Target, a methyltransferase from Eubacteriales (possibly one domain of it): MNKLTIEIYLPAVLQRFDVQVPADMKLSQITQLVSEALAQLSGSLYSADTFPILCDQKSGEILNINMTAWDLGLRNGSRLMLI

Starting design, an antibody Fv with heavy chain (H:) and light chain (L:), each numbered sequentially: VH: QVQLQESGPGLVKPSETLSLTCTVSGGSISIKKVWWGWIRQPPGKGLEWIGSILYVGVARYNPSLKSRVTISVDTSKNQFSLKMNSMTAADTAVYYCARELIYYDEYSGSQYSFYLDYWGQGTLVTVSS VL: QSALTQPPSVSGAPGQRVAISCTGSSANIAAGNFVHWYQQLPRTAPKLLIYGNSNRPSGVPDRFSGSQSGTSASLVITGLQPEDEADYFCQSQLGNTTIPVFGTGTKVTVL

Every structure and binding effect described here is inferred by computation, not observed in an experiment.

## Round 1

Problem: Four mutations enter the starting design together: K to Y at position H:32, K to V at H:33, V to S at H:58 and T to H at L:98. Both lysines, in CDR-H1, form salt bridges with target D49, and H:K33 also packs on F51, I53 and I83. H:V58 packs on M81. L:T98 hydrogen-bonds E61 and packs on I62. Does the change help?

Solution: Predicted binding is far weaker, so the starting design stays the working design. The model finds no dependable placement for the new side chains, so their contacts can't be read. Losing both positive charges facing D49 may contribute, but four mutations arrive at once and none can be singled out.

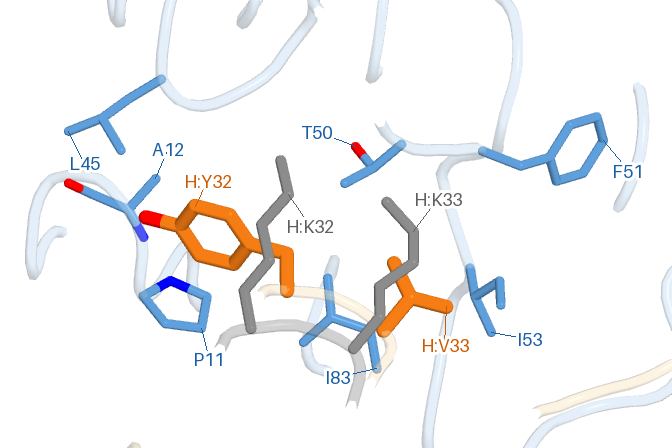
H:K33V and H:K32Y near target residues D49's neighbors T50, F51, I53 and I83, with the old side chains gray, the new ones orange and the target blue. Dashes in these pictures mark polar contacts in a single prediction; the discussion ignores those that don't recur across predictions.

## Round 2

Problem: Now a single mutation, K to R at position H:33. The lysine pairs with D49 and packs on F51, I53 and I83. Arginine keeps the positive charge on a larger side chain. What follows?

Solution: The variant scores about level with the working design, which is kept. H:R33 gives up the salt bridge but hydrogen-bonds to the backbone of F51 and I83 and packs on T50 and I83. H:Y112 loses its hydrogen bond to the backbone of P52. Gains and losses plausibly offset each other, with H:K32 still available to D49.

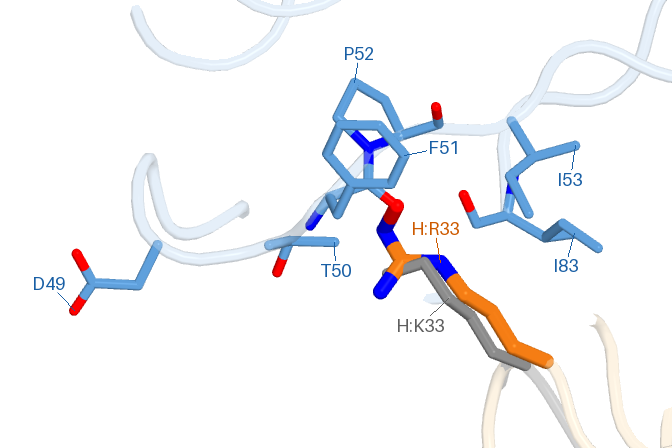
H:K33R beside target residues D49, T50, F51 and I83.

## Round 3

Problem: Two CDR-H3 residues become valine: I to V at position H:102 and Q to V at H:111. H:I102 packs on I53 and I62, while the H:Q111 side chain hydrogen-bonds to the backbone of I62, L63 and I65. Can valine serve at both?

Solution: The pair is predicted to weaken binding, and the working design is unchanged. H:V102 only grazes I53, and H:V111 makes slight contact with N64. A valine side chain cannot hydrogen-bond, which probably costs something at 111, though the two effects are not separated.

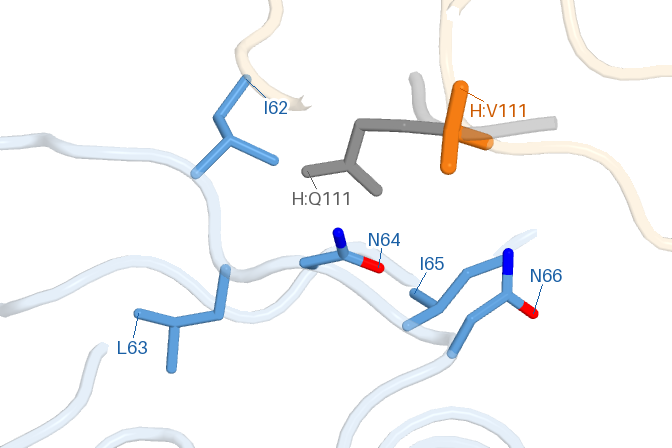
H:Q111V against target residues I62, L63, N64 and I65.

## Round 4

Problem: H:102 is tested alone, I to F. The isoleucine sits against I53 and I62. Does a larger, aromatic side chain suit this spot?

Solution: This variant scores far below the working design, which carries on. No reliable position emerges for the phenylalanine, so there are no new contacts to weigh. Its greater bulk may be hard to accommodate here.

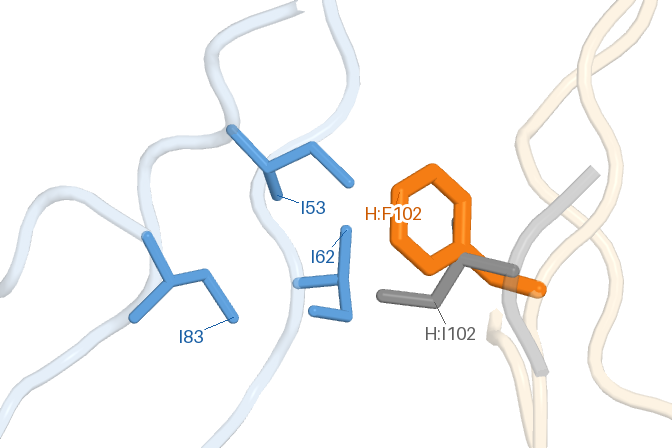
H:I102F with target residues I53, I62 and I83.

## Round 5

Problem: The same position takes a charge: I to R at position H:102, again replacing the contact with I53 and I62. How does arginine fare?

Solution: The mutation is expected to hurt binding badly, and the working design stands. The modelled placement is again too uncertain to interpret. A positive charge is a poor chemical match for two isoleucines, a likely part of the problem.

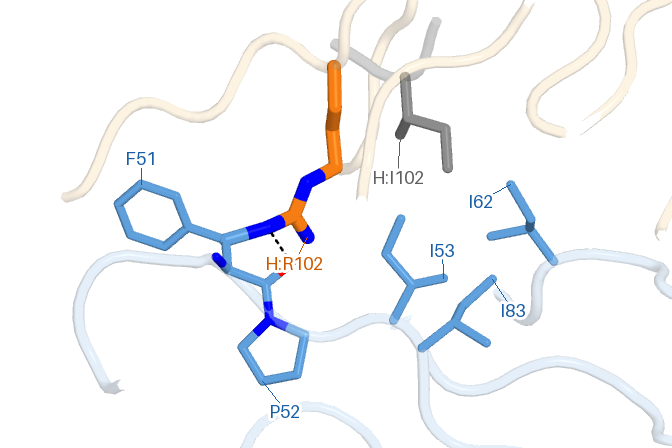
H:I102R with target residues F51, P52, I53 and I62.

## Round 6

Problem: Four mutations touch the interface's edge: R to K at position H:60, N to R at L:96, T to W at L:97 and I to V at L:99. H:R60, in CDR-H2, packs on G60. The three CDR-L3 residues make only faint contacts, L:N96 with N64 and the other two with E61. Are such positions free to change?

Solution: Not in this combination: predicted binding is much weaker, and the working design remains. None of the four new side chains settles convincingly in the model. The contacts therefore don't reveal which mutation is responsible.

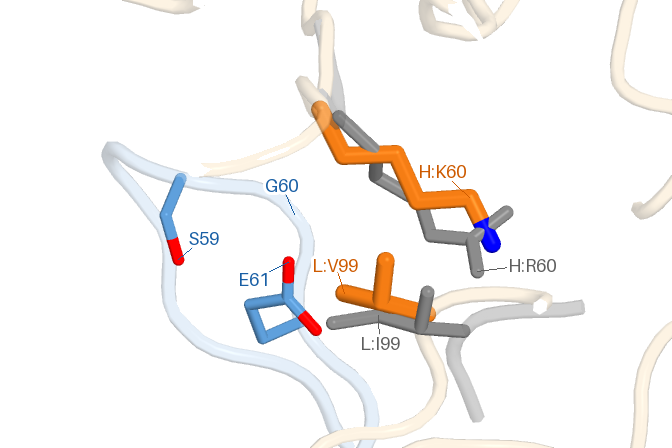
H:R60K and L:I99V near target residues S59, G60 and E61.

## Round 7

Problem: Y to K at position H:112, in CDR-H3. The tyrosine packs on F51, I53, I62 and I65 and hydrogen-bonds to the backbone of P52. Can lysine replace it?

Solution: The variant scores below the working design, which is retained. H:K112 still packs on I53 and I62, but its other contacts go and the whole modelled pose shifts. H:K33 and H:Y104 lose packing too, on F51 and I65 respectively. Swapping an aromatic ring for a charged chain in a largely hydrophobic setting probably accounts for some of this.

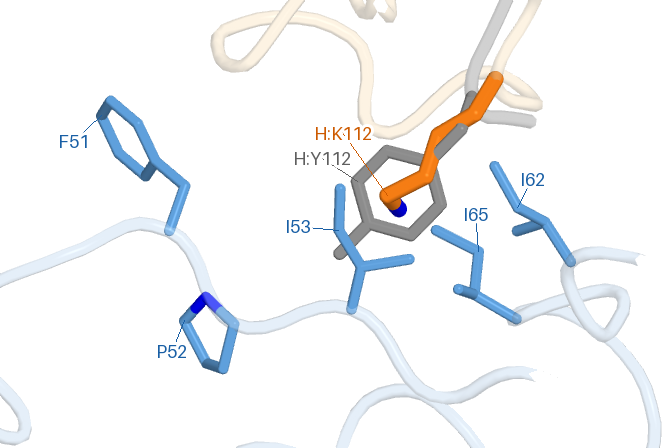
H:Y112K with target residues F51, P52, I53, I62 and I65.

## Round 8

Problem: F to T at position H:114, late in CDR-H3. The phenylalanine packs on I62, and threonine is smaller and more polar. Is that contact worth keeping?

Solution: Predicted binding is stronger without it, and H:T114 joins the working design. The threonine just brushes I62. Elsewhere, H:K32 now packs on I83, H:Q111 hydrogen-bonds to N64 and L:N96 packs on M67, while H:W35 loses I83 and H:Q111 loses the backbone of I65. These mixed shifts don't clearly explain the gain.

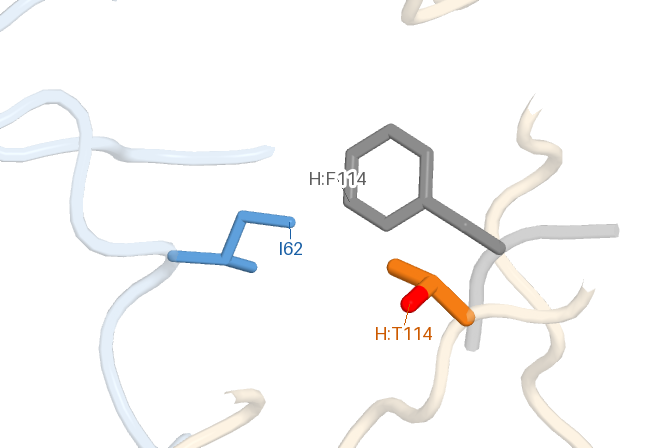
H:F114T beside target residue I62.

## Round 9

Problem: Four mutations meet the new working design: K to R at position H:33, L to H at H:54, Y to T at H:112 and N to L at L:96. H:K33 pairs with D49, hydrogen-bonds to the backbone of F51 and packs on F51, I53 and I83. H:L54 packs on M81 and I83. H:Y112 has its broad contacts from F51 to I65, and L:N96 hydrogen-bonds N64 through its backbone and packs on M67. What is the net effect?

Solution: The set scores far below the working design and is dropped. H:R33 loses D49, H:H54 loses M81, H:T112 touches its neighbors only lightly, and L:L96 has no lasting contact. The smaller threonine plausibly leaves much hydrophobic surface uncovered, but the blame can't be divided.

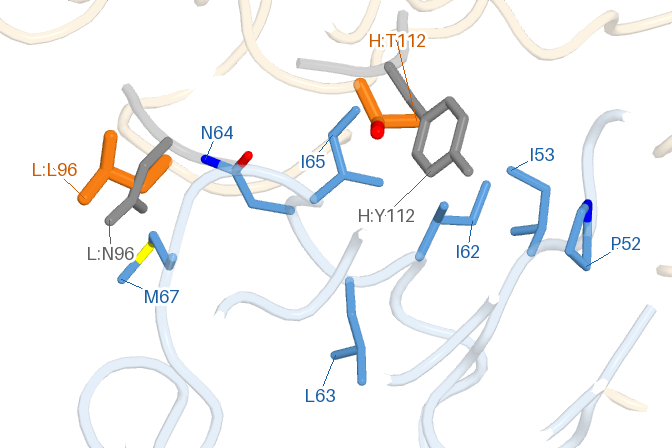
H:Y112T and L:N96L around target residues I53, I62, N64, I65 and M67.

## Round 10

Problem: K to V at position H:32 comes with Y to P at H:112. The lysine pairs with D49 and packs on I83. The tyrosine packs on F51, I53, I62 and I65 and bonds to the backbone of P52. Does the pair cost too much?

Solution: On the contrary, it is predicted to strengthen binding, and both mutations are carried forward. H:V32 packs on A12 and I83, and H:P112 keeps I53, I62 and I65. H:K33 still pairs with D49, so giving position 32 to a hydrophobic side chain may be affordable. Which mutation matters more is unknown.

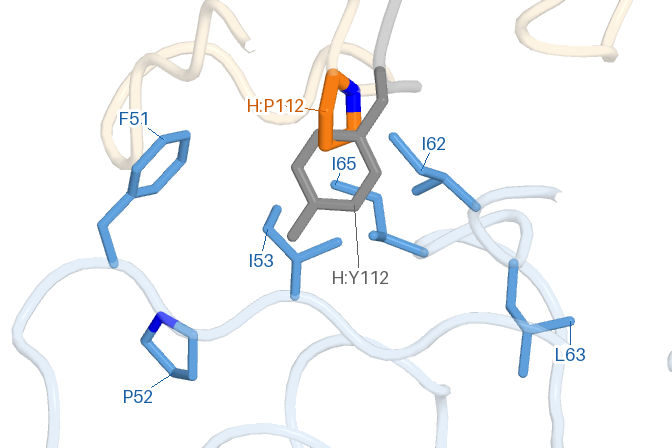
H:Y112P with target residues F51, P52, I53, I62 and I65.

## Round 11

Problem: Next come K to R at position H:33, R to N at H:60, I to L at H:102 and Y to P at H:104. H:K33 holds D49 and also contacts F51 and I83, H:R60 packs on G60, H:I102 packs on I53 and I62, and H:Y104 packs on F51. Do the replacements hold up?

Solution: Together they score below the working design, which doesn't change. H:N60 gains a hydrogen bond to E61, but H:L102 trades I62 for F51 and H:P104 scarcely meets F51. H:R33 contacts I83 without pairing with D49. With valine at 32, no lysine there can cover that charge, a possible reason among several.

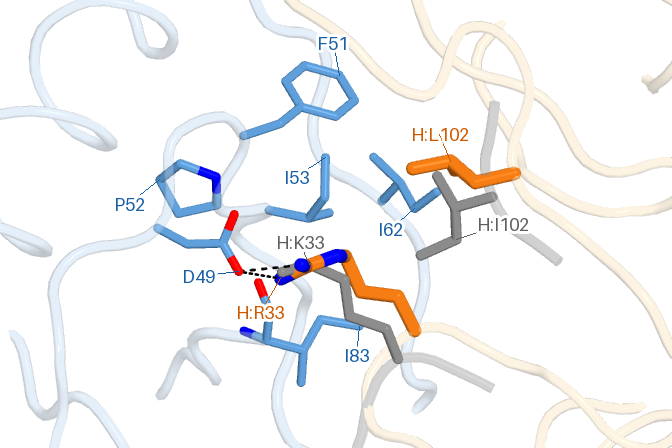
H:K33R and H:I102L with target residues D49, F51, I53, I62 and I83.

## Round 12

Problem: V to A at position H:58, Y to W at H:104, T to M at L:97 and T to I at L:98. H:V58 packs on M81, H:Y104 packs on F51, and L:T97 only skims E61. L:T98 hydrogen-bonds E61 through both backbone and side chain and packs on I62. What happens?

Solution: Predicted binding falls a long way, and the working design is kept. H:W104 still packs on F51, but H:A58 makes only light contacts and L:M97 none that last. L:I98 keeps I62 and loses E61. Isoleucine's side chain cannot hydrogen-bond, a probable cost, though not an isolated one.

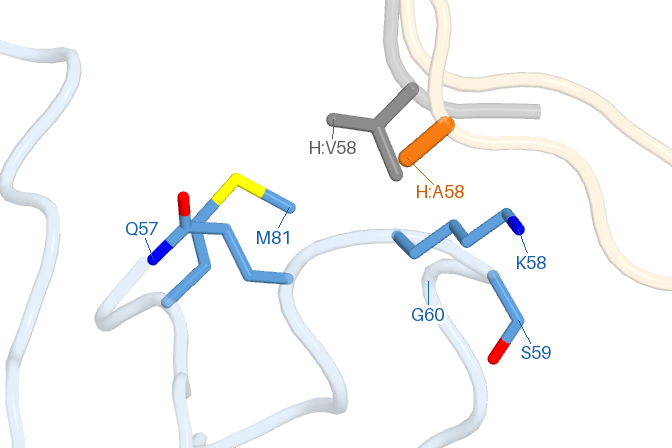
H:V58A with target residues Q57, K58, S59, G60 and M81.

## Round 13

Problem: Y to R at position H:104, E to R at H:106, T to V at H:114 and P to I at L:100. H:Y104 packs on F51 and H:E106 lightly touches T50. The other two have no steady target contact. Is this an improvement?

Solution: It scores above the working design, and all four mutations are adopted. H:R104 still packs on F51 and adds a hydrogen bond to the backbone of P52, a plausible contribution from its long, polar side chain. H:R106 only skims F51, and positions H:114 and L:100 remain without steady contact. H:Y55 newly engages P11. The individual shares are unresolved.

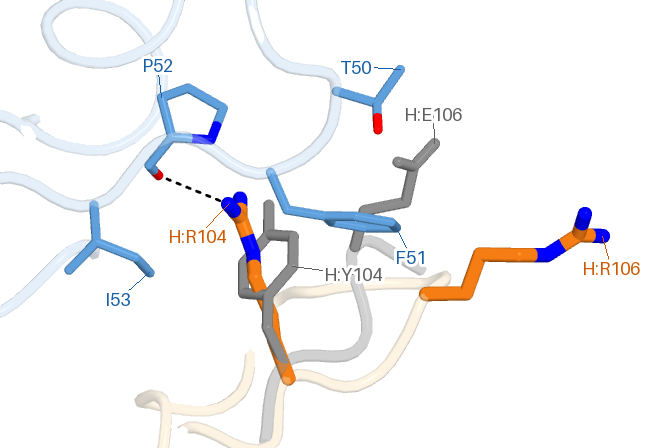
H:Y104R and H:E106R near target residues T50, F51, P52 and I53.

## Round 14

Problem: K to Y at position H:33 and Q to I at H:111. The lysine pairs with D49 and packs on I83. The glutamine hydrogen-bonds to the backbone of L63 and I65 and packs on N64. Can uncharged and hydrophobic replacements do these jobs?

Solution: The pair is expected to hurt binding severely, and the working design stays. H:Y33 finds no steady contact, while H:I111 packs on N64 without the hydrogen bonds. Lost charge pairing and lost polar contacts both fit the result, and this test can't weigh them separately.

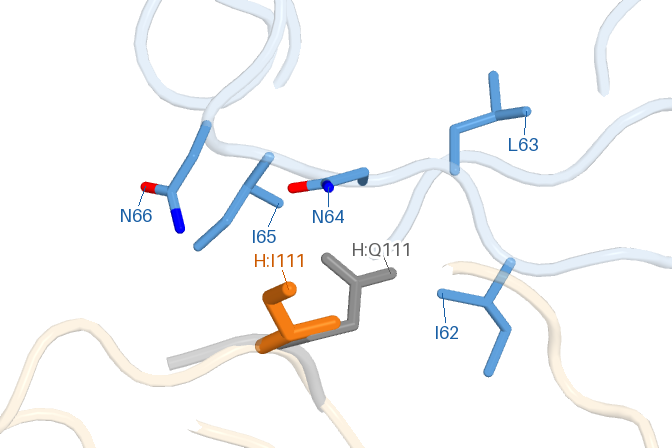
H:Q111I with target residues I62, L63, N64 and I65.

## Round 15

Problem: V to K at position H:32 and T to S at L:98. The valine packs on A12 and I83. The threonine hydrogen-bonds E61 through backbone and side chain and packs on I62. Does restoring the lysine help?

Solution: Predicted binding is weaker, and neither mutation is kept. H:K32 regains D49 but loses A12 and I83. L:S98 keeps its backbone bond to E61, and its side chain now bonds to the backbone of I62. Since H:K33 already serves D49, a second lysine may add less than the hydrophobic contact it displaces, though the serine may matter too.

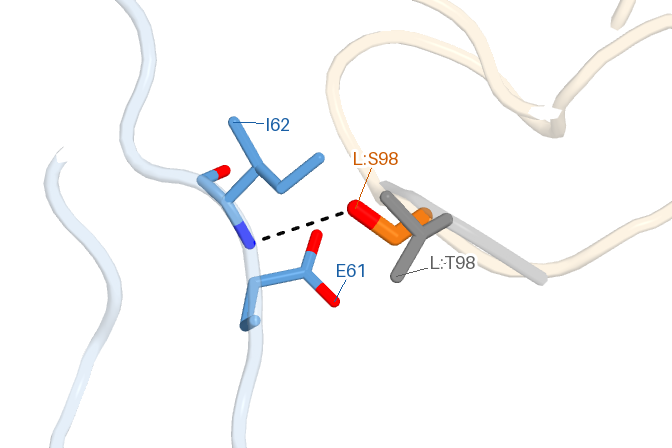
L:T98S with target residues E61 and I62.

## What this target wants

The best design overall is the one from round 13, predicted to bind far better than the start: VH: QVQLQESGPGLVKPSETLSLTCTVSGGSISIVKVWWGWIRQPPGKGLEWIGSILYVGVARYNPSLKSRVTISVDTSKNQFSLKMNSMTAADTAVYYCARELIYRDRYSGSQPSVYLDYWGQGTLVTVSS VL: QSALTQPPSVSGAPGQRVAISCTGSSANIAAGNFVHWYQQLPRTAPKLLIYGNSNRPSGVPDRFSGSQSGTSASLVITGLQPEDEADYFCQSQLGNTTIIVFGTGTKVTVL

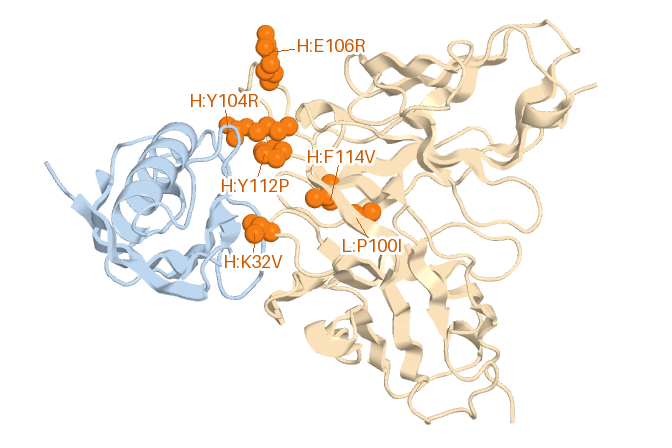
The whole final complex, with the target pale blue, the binder pale orange and the side chains that differ from the start shown as orange spheres.

The predictions favor a mostly hydrophobic contact surface with a few well-placed polar anchors. At H:102, isoleucine against I53 and I62 is the safest choice: phenylalanine and arginine each fail badly alone, while valine and leucine appear only in weaker combinations. At H:112, proline is in the best design. Lysine alone does worse, and threonine appears in a much weaker set.

H:33 favors a lysine facing D49. Arginine alone is roughly neutral in the starting design, and the uncharged replacements appear only in sets that fall far. With that lysine present, a hydrophobic valine at H:32 looks preferable to a second lysine, though each test there includes other mutations. H:111 favors glutamine, able to hydrogen-bond to the backbone around L63 and I65, and L:98 favors threonine, which meets both E61 and I62. Neither position is tested alone.

At H:104, a side chain that packs on F51 and also reaches the backbone of P52 suits the site, as arginine does. H:114 needs no large aromatic. What to avoid is charge or extra bulk at H:102, and giving up the polar anchors at H:33, H:111 and L:98 for side chains that cannot replace them.